Side-chain replacements in a nanobody against a Novosphingobium DUF4286 protein

The surface covered by this nanobody was a largely hydrophobic patch of helix, strand and loop, with a couple of glutamates alongside. It belonged to a DUF4286 family protein from an unclassified Novosphingobium, and the sequence used may be just one domain of that protein. All structures and changes in binding described here were computed, not measured.

Target sequence: MGKFLMVVTSSAREGRDADFNAWYDGTHLNEICALPGVTAGRRFDAIPVTPHPQPAPYLAIYEIEAEDPASVLAEMMRRSEAGEMSMSDAVDAENAKIWMYRQH

Starting nanobody: QLQLVESGGGLVQAGGSLRLSCTASGFGFEMGWFRQGPGKEREFVASIFGKGFFLYYADSVKGRFTISRDNAKNTLYLQMNSLKSEDTAVYYCAAIDTVTELTLDTVDYWGKGTRVTVSS

The two are predicted to dock like this:
Amino acid sequence: MGKFLMVVTSSAREGRDADFNAWYDGTHLNEICALPGVTAGRRFDAIPVTPHPQPAPYLAIYEIEAEDPASVLAEMMRRSEAGEMSMSDAVDAENAKIWMYRQH
Amino acid sequence: QLQLVESGGGLVQAGGSLRLSCTASGFGFEMGWFRQGPGKEREFVASIFGKGFFLYYADSVKGRFTISRDNAKNTLYLQMNSLKSEDTAVYYCAAIDTVTELTLDTVDYWGKGTRVTVSS
Repeated sequence: MGKFLMVVTSSAREGRDADFNAWYDGTHLNEICALPGVTAGRRFDAIPVTPHPQPAPYLAIYEIEAEDPASVLAEMMRRSEAGEMSMSDAVDAENAKIWMYRQH
Repeated sequence: QLQLVESGGGLVQAGGSLRLSCTASGFGFEMGWFRQGPGKEREFVASIFGKGFFLYYADSVKGRFTISRDNAKNTLYLQMNSLKSEDTAVYYCAAIDTVTELTLDTVDYWGKGTRVTVSS
């Protein structure tokens, strides 16, 4: 059993931030946090206080406890394919990125 | 067994457009496109992950190519605009049914390919 962070950066399509955030906060965050192994999830906004630009304006960080963190992603994808997770057309998918980190 | 069938290849003038299709007979955690140009190694072009939440493109095609998926028809598309002679290649649909990076070494299923020729 290990501890991990799943880190997602994302953007809304032009003019769609309100729709994107309403969907993310009202539905999507809860759906990700319901995945087996996800113990917490929080959203953050980029702020311009460091010299390097953030890759996107929105950040989600999920805490994971699992034997294999890839199993959490596999279950997320399985639920998505089964229509058990929502999707918003407000997502700017070309600017979305995902990373996984193990606790040191 | 997953089968991938590409279509839409052909001859086009530089600056023109083509749309490739790939019909899958099942599922895939990640699907994408690779291509192999004359005398070159097969290379990554674009992929789609998370039901379209994440899209990835090779630097050489960013801004010109758009990957998309029709989930109801289980069909993957590659819209290719502003084509250059360097885009001449056989284009392959690819799918992976495990959670890992889509690379030449990780692809589980390949299509037969569809040829795109860009004339100057």

In the starting model, binder F53 lay against target S10, W23, M87, V91 and A96, while binder F54 covered the target's V8, A96, K97 and I98. Binder L55 made a backbone-to-backbone hydrogen bond with target A93 and, like binder Y57, touched target E94. Along the helical part of the site, binder F29 and F49 met target M77, and binder V99 met target L73 and A74. Binder K51 hydrogen-bonded to the backbone of target S80, and binder R69 formed a salt bridge with target E81. Each design carried replacements in the binder and was compared with its parent, the best design up to that point.

The first design combined F53→R with Y56→G, and here is what that did: it lowered predicted affinity. F53 had occupied a mostly nonpolar site around target W23, M87 and V91, whereas binder Y56 only grazed target I98. The variant could not be placed reliably, so its contacts were unknown. A charge in that greasy site was a plausible cost, but the glycine could also have loosened the binder's backbone.

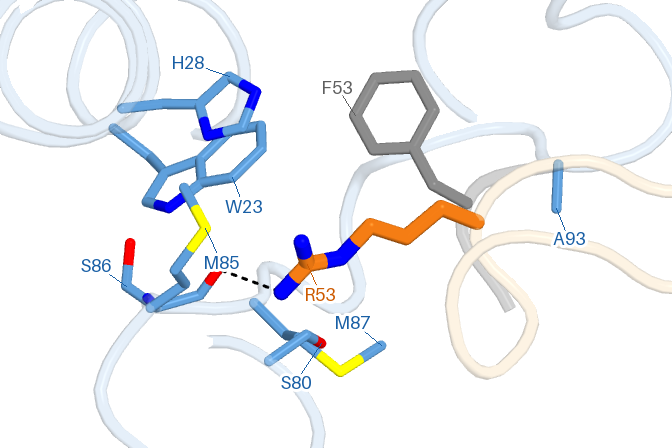
F53→R, with the old side chain in gray, the new one in orange and target residues including W23, H28 and M87 in blue. Each close-up shows one of several predicted models, with close polar atoms joined by dashes; the text goes by what most predictions agree on, which may be fewer bonds.

For K51→R, the predicted change in binding was essentially nil. Arginine lay against target S80 and E81 as lysine had, but the hydrogen bond to the S80 backbone disappeared, as did the contact between binder F53 and target S10. Those interactions may have been worth little, or been compensated for. The parent was kept.

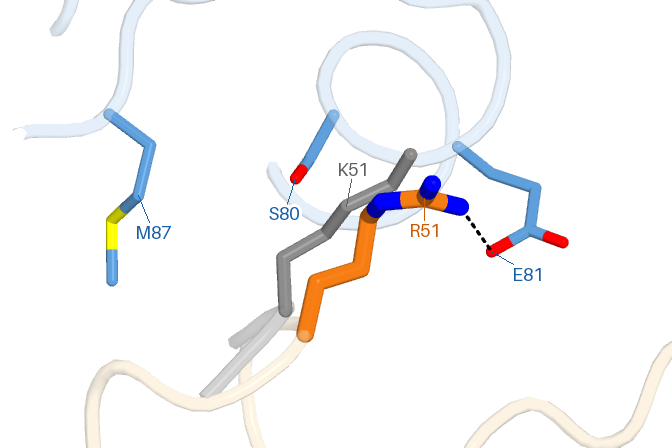
K51→R beside target S80, E81 and M87.

Bearing F54→Y, the binder was predicted to bind less strongly. Phenylalanine had rested on target V8, A96, K97 and I98, and no dependable arrangement emerged for tyrosine. Since the only addition was a hydroxyl, the site may have lacked either room or a hydrogen-bonding partner for it.

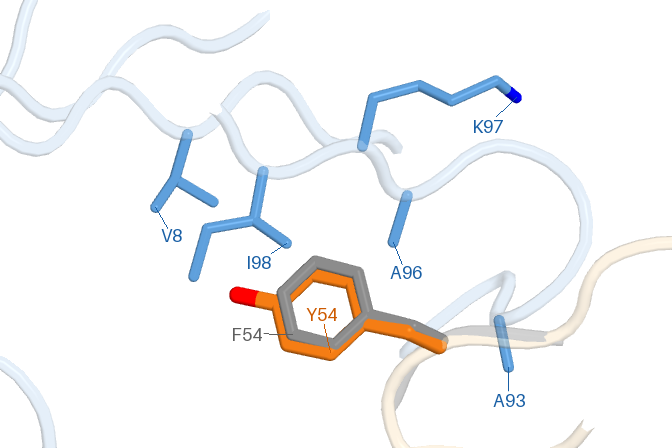
F54→Y near target V8, A96, K97 and I98.

For this binder, F53→G greatly hindered predicted binding. It removed the whole side chain that had reached target W23, M87, V91 and their neighbors, and the modelled complex became uncertain. Lost hydrophobic burial and a more flexible loop were both likely contributors.

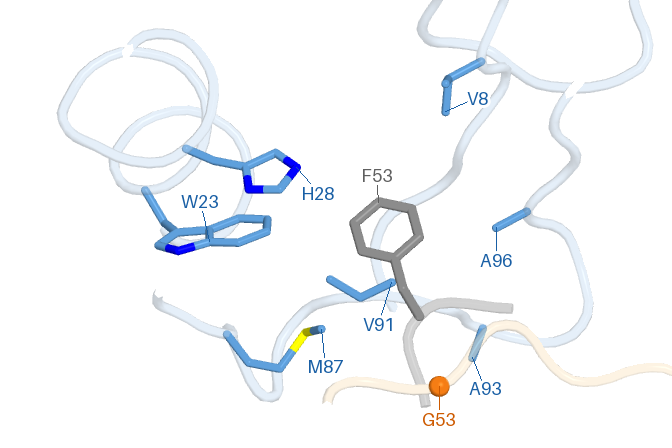
F53→G laid onto the parent's pose, among target residues including W23, M87, V91 and A96.

Following K51→N and F53→V, the binder was expected to bind far less tightly. No trustworthy pose was found. Asparagine may have been too short to reach target S80 as lysine did, and valine, although hydrophobic, may have fallen short of target W23 and M87. The two effects could not be separated.

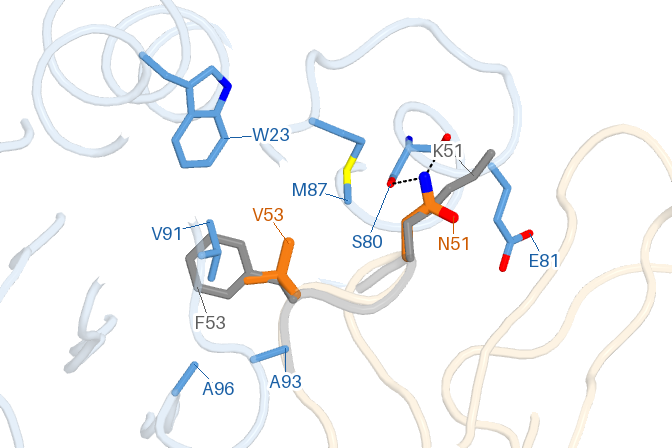
F53→V and K51→N with target W23, S80, E81, M87 and V91.

What F54→D did was lower predicted affinity sharply. A small carboxylate replaced the ring that had covered target V8 and I98, and the binder had no well-defined placement. Together with the tyrosine result, this suggested a site that disfavored polar groups, especially when the ring's packing was lost as well.

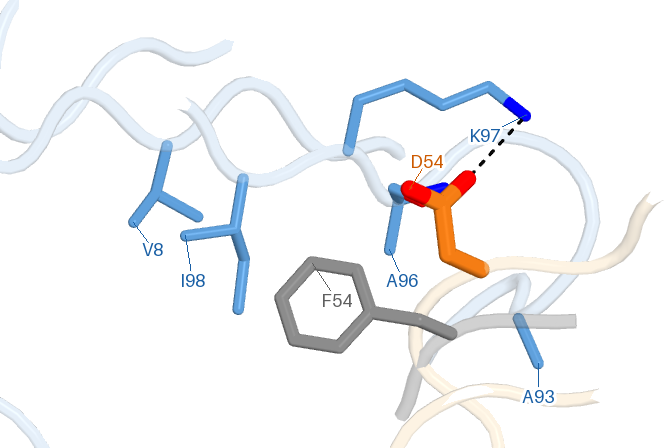
F54→D near target V8, A96, K97 and I98.

The computed change for G28→H with L55→I was a large decrease in binding. Binder G28 had only brushed target E81, while L55 had lain against target A93 and E94 and shared a backbone hydrogen bond with A93. The new contacts were unresolved. Isoleucine branches next to the backbone and might have disturbed that bond, though histidine might equally have been a poor fit in place of glycine.

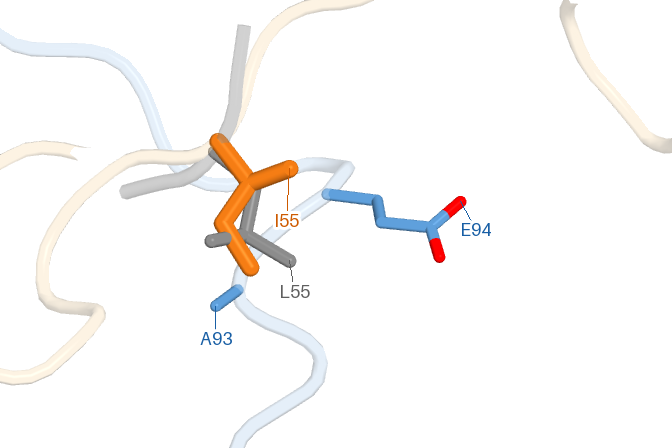
L55→I beside target A93 and E94.

Carrying F49→L and L55→W, the binder was predicted to bind much less strongly, and its position on the target was unclear. Leucine offered less surface than F49 had presented to target M77, and tryptophan needed much more room than L55 beside target A93 and E94. Either mismatch could have been responsible.

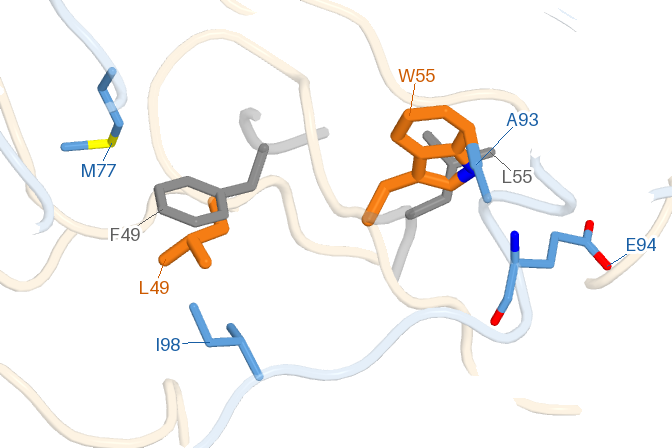
L55→W and F49→L with target M77, A93, E94 and I98.

In the next design, F53→M helped predicted binding. Methionine kept the contacts with target W23 and M87 but gave up those with S10, V91 and A96, so the contacts alone did not explain the gain. A long, flexible, nonpolar chain may have settled against the tryptophan more comfortably than a rigid ring. That reading also fitted the poorer designs containing glycine, short valine or charged arginine here. This design became the parent.

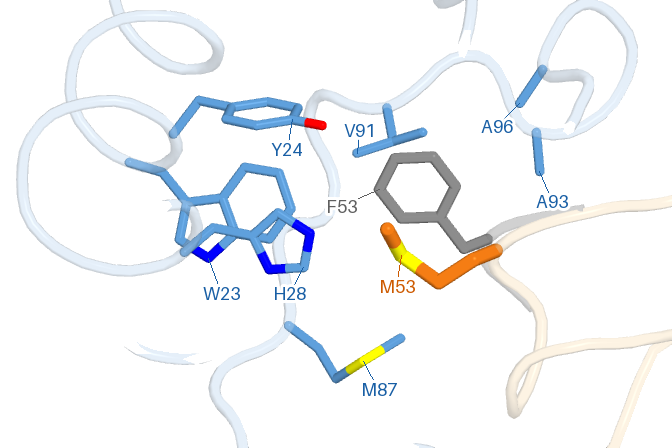
F53→M among target residues including W23, H28, M87 and V91.

After L55→K and V99→M, the binder was expected to hold the target far less tightly. In the new parent, L55 still met target A93 and E94, and V99 sat against A70, L73 and A74 on a target helix. Lysine might have looked like a partner for target E94, but no reliable pose supported such a pairing. The longer methionine could also have crowded the helix.

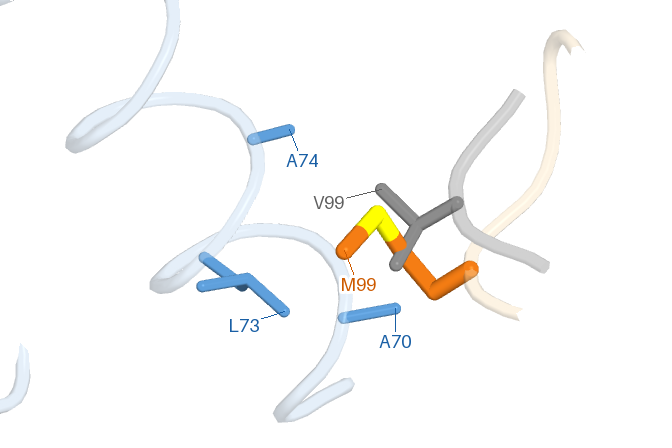
V99→M beside target A70, L73 and A74.

Here is what G52→I with L55→G did: it cut predicted affinity severely and left the binding geometry undetermined. Binder G52 had made only glancing contact with target A93, so isoleucine may have added bulk where the loop needed glycine's freedom. Glycine at binder position 55 could in principle keep the backbone hydrogen bond, but had no side chain to lay against target A93 and E94.

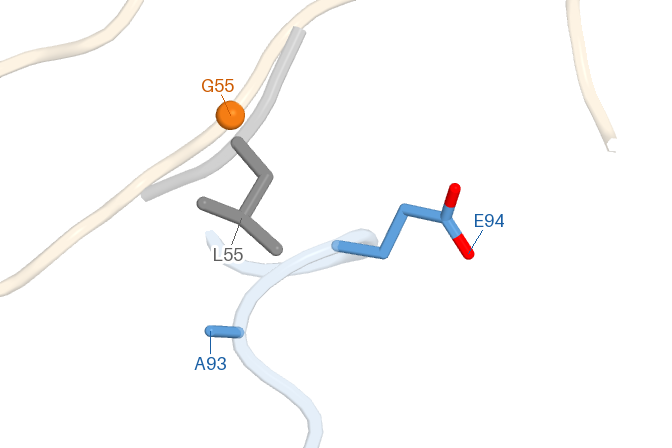
L55→G beside target A93 and E94.

For G50→P with L55→V, the predicted change was a steep drop in binding. Binder G50 had lightly touched target M77 and M87, and the variant gave no credible complex for comparison. Proline could have distorted the loop, while the shorter, beta-branched valine could have weakened the fit that leucine had at target A93 and E94.

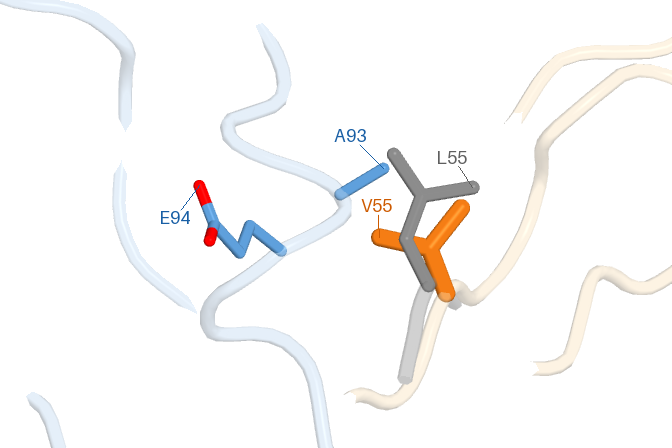
L55→V beside target A93 and E94.

Bearing K51→R, this time alongside M53, the binder had about the same predicted strength as its parent. Lysine had contacted target S80 and hydrogen-bonded to its backbone. Arginine kept both interactions and also reached target E81 and M87, but the wider contact brought no clear benefit, and the parent stayed.

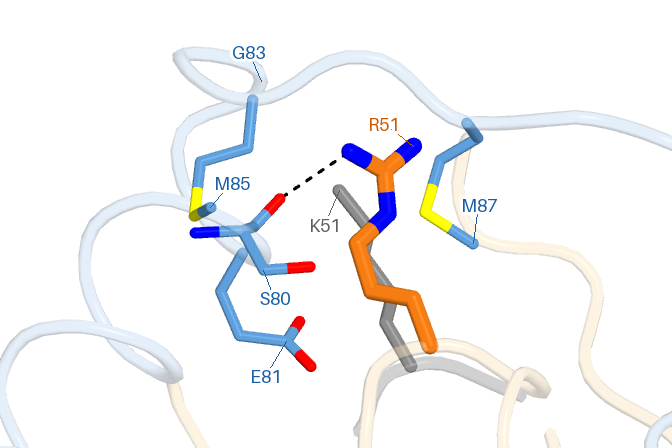
K51→R with target S80, E81, G83, M85 and M87.

For this binder, F29→Y with L55→F strongly hindered modelled binding. F29 had rested on target L73 and M77, a nonpolar surface where a hydroxyl might be costly to bury. Phenylalanine may also have been too broad for leucine's place beside target A93 and E94. With no secure placement for the variant, neither idea could be checked.

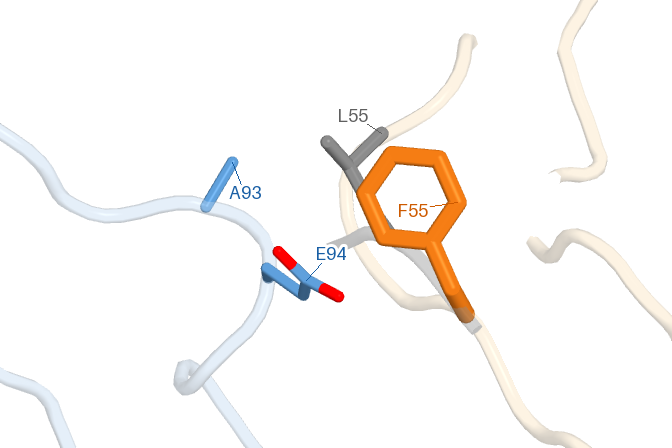
L55→F beside target A93 and E94.

Following G50→F and K51→R, the binder was predicted to bind far more tightly. Where glycine had scarcely reached target M77 and M87, phenylalanine nestled among target H28, M76, M77, S80, M85 and M87. Binder R51 kept the hydrogen bond to the target S80 backbone and touched E81, and binder M53 gained contact with target V91. Because K51→R alone had been neutral in the same parent, the ring probably supplied most of the gain, although cooperation was possible. Pliable methionine side chains pack well around aromatic rings, and this one appeared to fill space that glycine had left empty. Both replacements were carried forward.

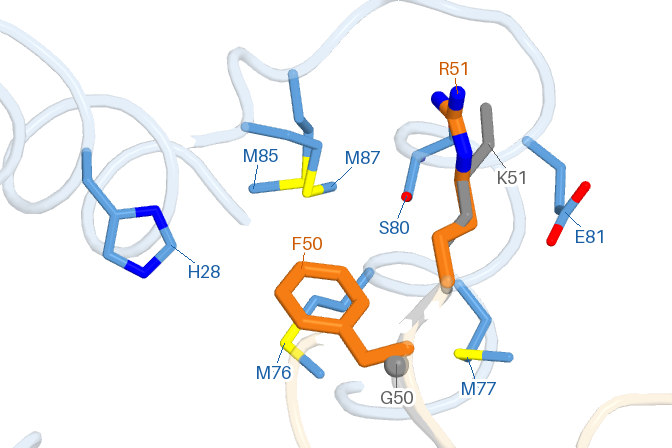
G50→F and K51→R among target H28, M76, M77, S80, E81, M85 and M87.

What T98→R with V99→A did was raise predicted affinity. Neither threonine nor arginine at binder position 98 made a persistent target contact, and alanine kept only target A70, where valine had also touched L73 and A74. The contacts did not account for the improvement. Less crowding at the helix or a shift in the binder's loop was conceivable, but neither replacement was tested alone. Both were kept.

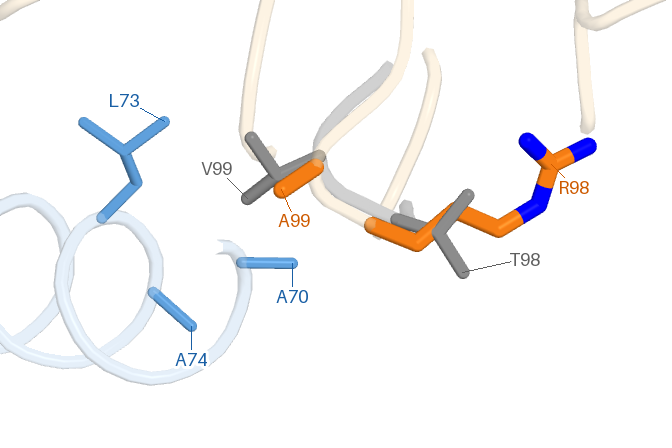
V99→A and T98→R with target A70, L73 and A74.

The best design overall carried G50→F, K51→R, F53→M, T98→R and V99→A. Its predicted binding was far better than that of the starting nanobody, and its interface was modelled with confidence.

Final nanobody: QLQLVESGGGLVQAGGSLRLSCTASGFGFEMGWFRQGPGKEREFVASIFFRGMFLYYADSVKGRFTISRDNAKNTLYLQMNSLKSEDTAVYYCAAIDRATELTLDTVDYWGKGTRVTVSS

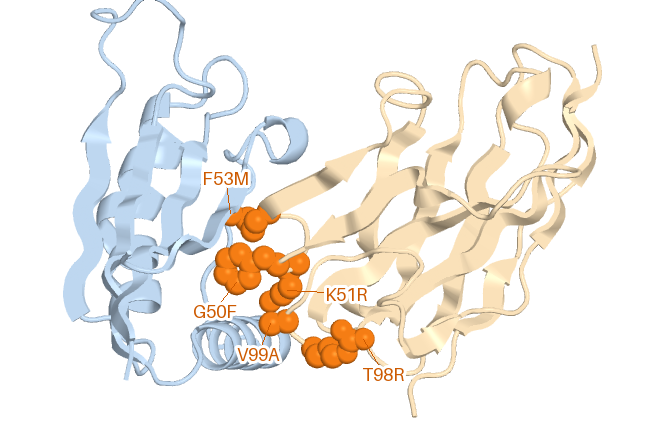
The whole final complex, with the target in pale blue, the binder in pale orange and side chains that differ from the start as orange spheres.

Against this target, the predictions favored a closely fitted hydrophobic stretch across binder positions 49 to 55. They favored phenylalanine at 50 in the target's methionine-rich hollow, methionine at 53 against target W23, M87 and V91, and phenylalanine at 54 over target V8 and I98. Binder F29 and F49 flanked target M77, though neither was varied alone. Polar support came from binder R69 pairing with target E81, and from either lysine or arginine at binder position 51 beside target S80. Near target A70, a small alanine at binder position 99 was favored in combination with arginine at 98.

The clearest things to avoid, by these predictions, were removing the side chain at binder position 53 and putting a hydroxyl or carboxylate at 54. Arginine and valine at 53 also fared poorly, though only tested with other replacements. Every design that replaced binder L55 was predicted to bind far worse, but each carried a second replacement, so leucine was not shown to be essential. With its backbone hydrogen bond to target A93 intact, it remained the best-supported choice there.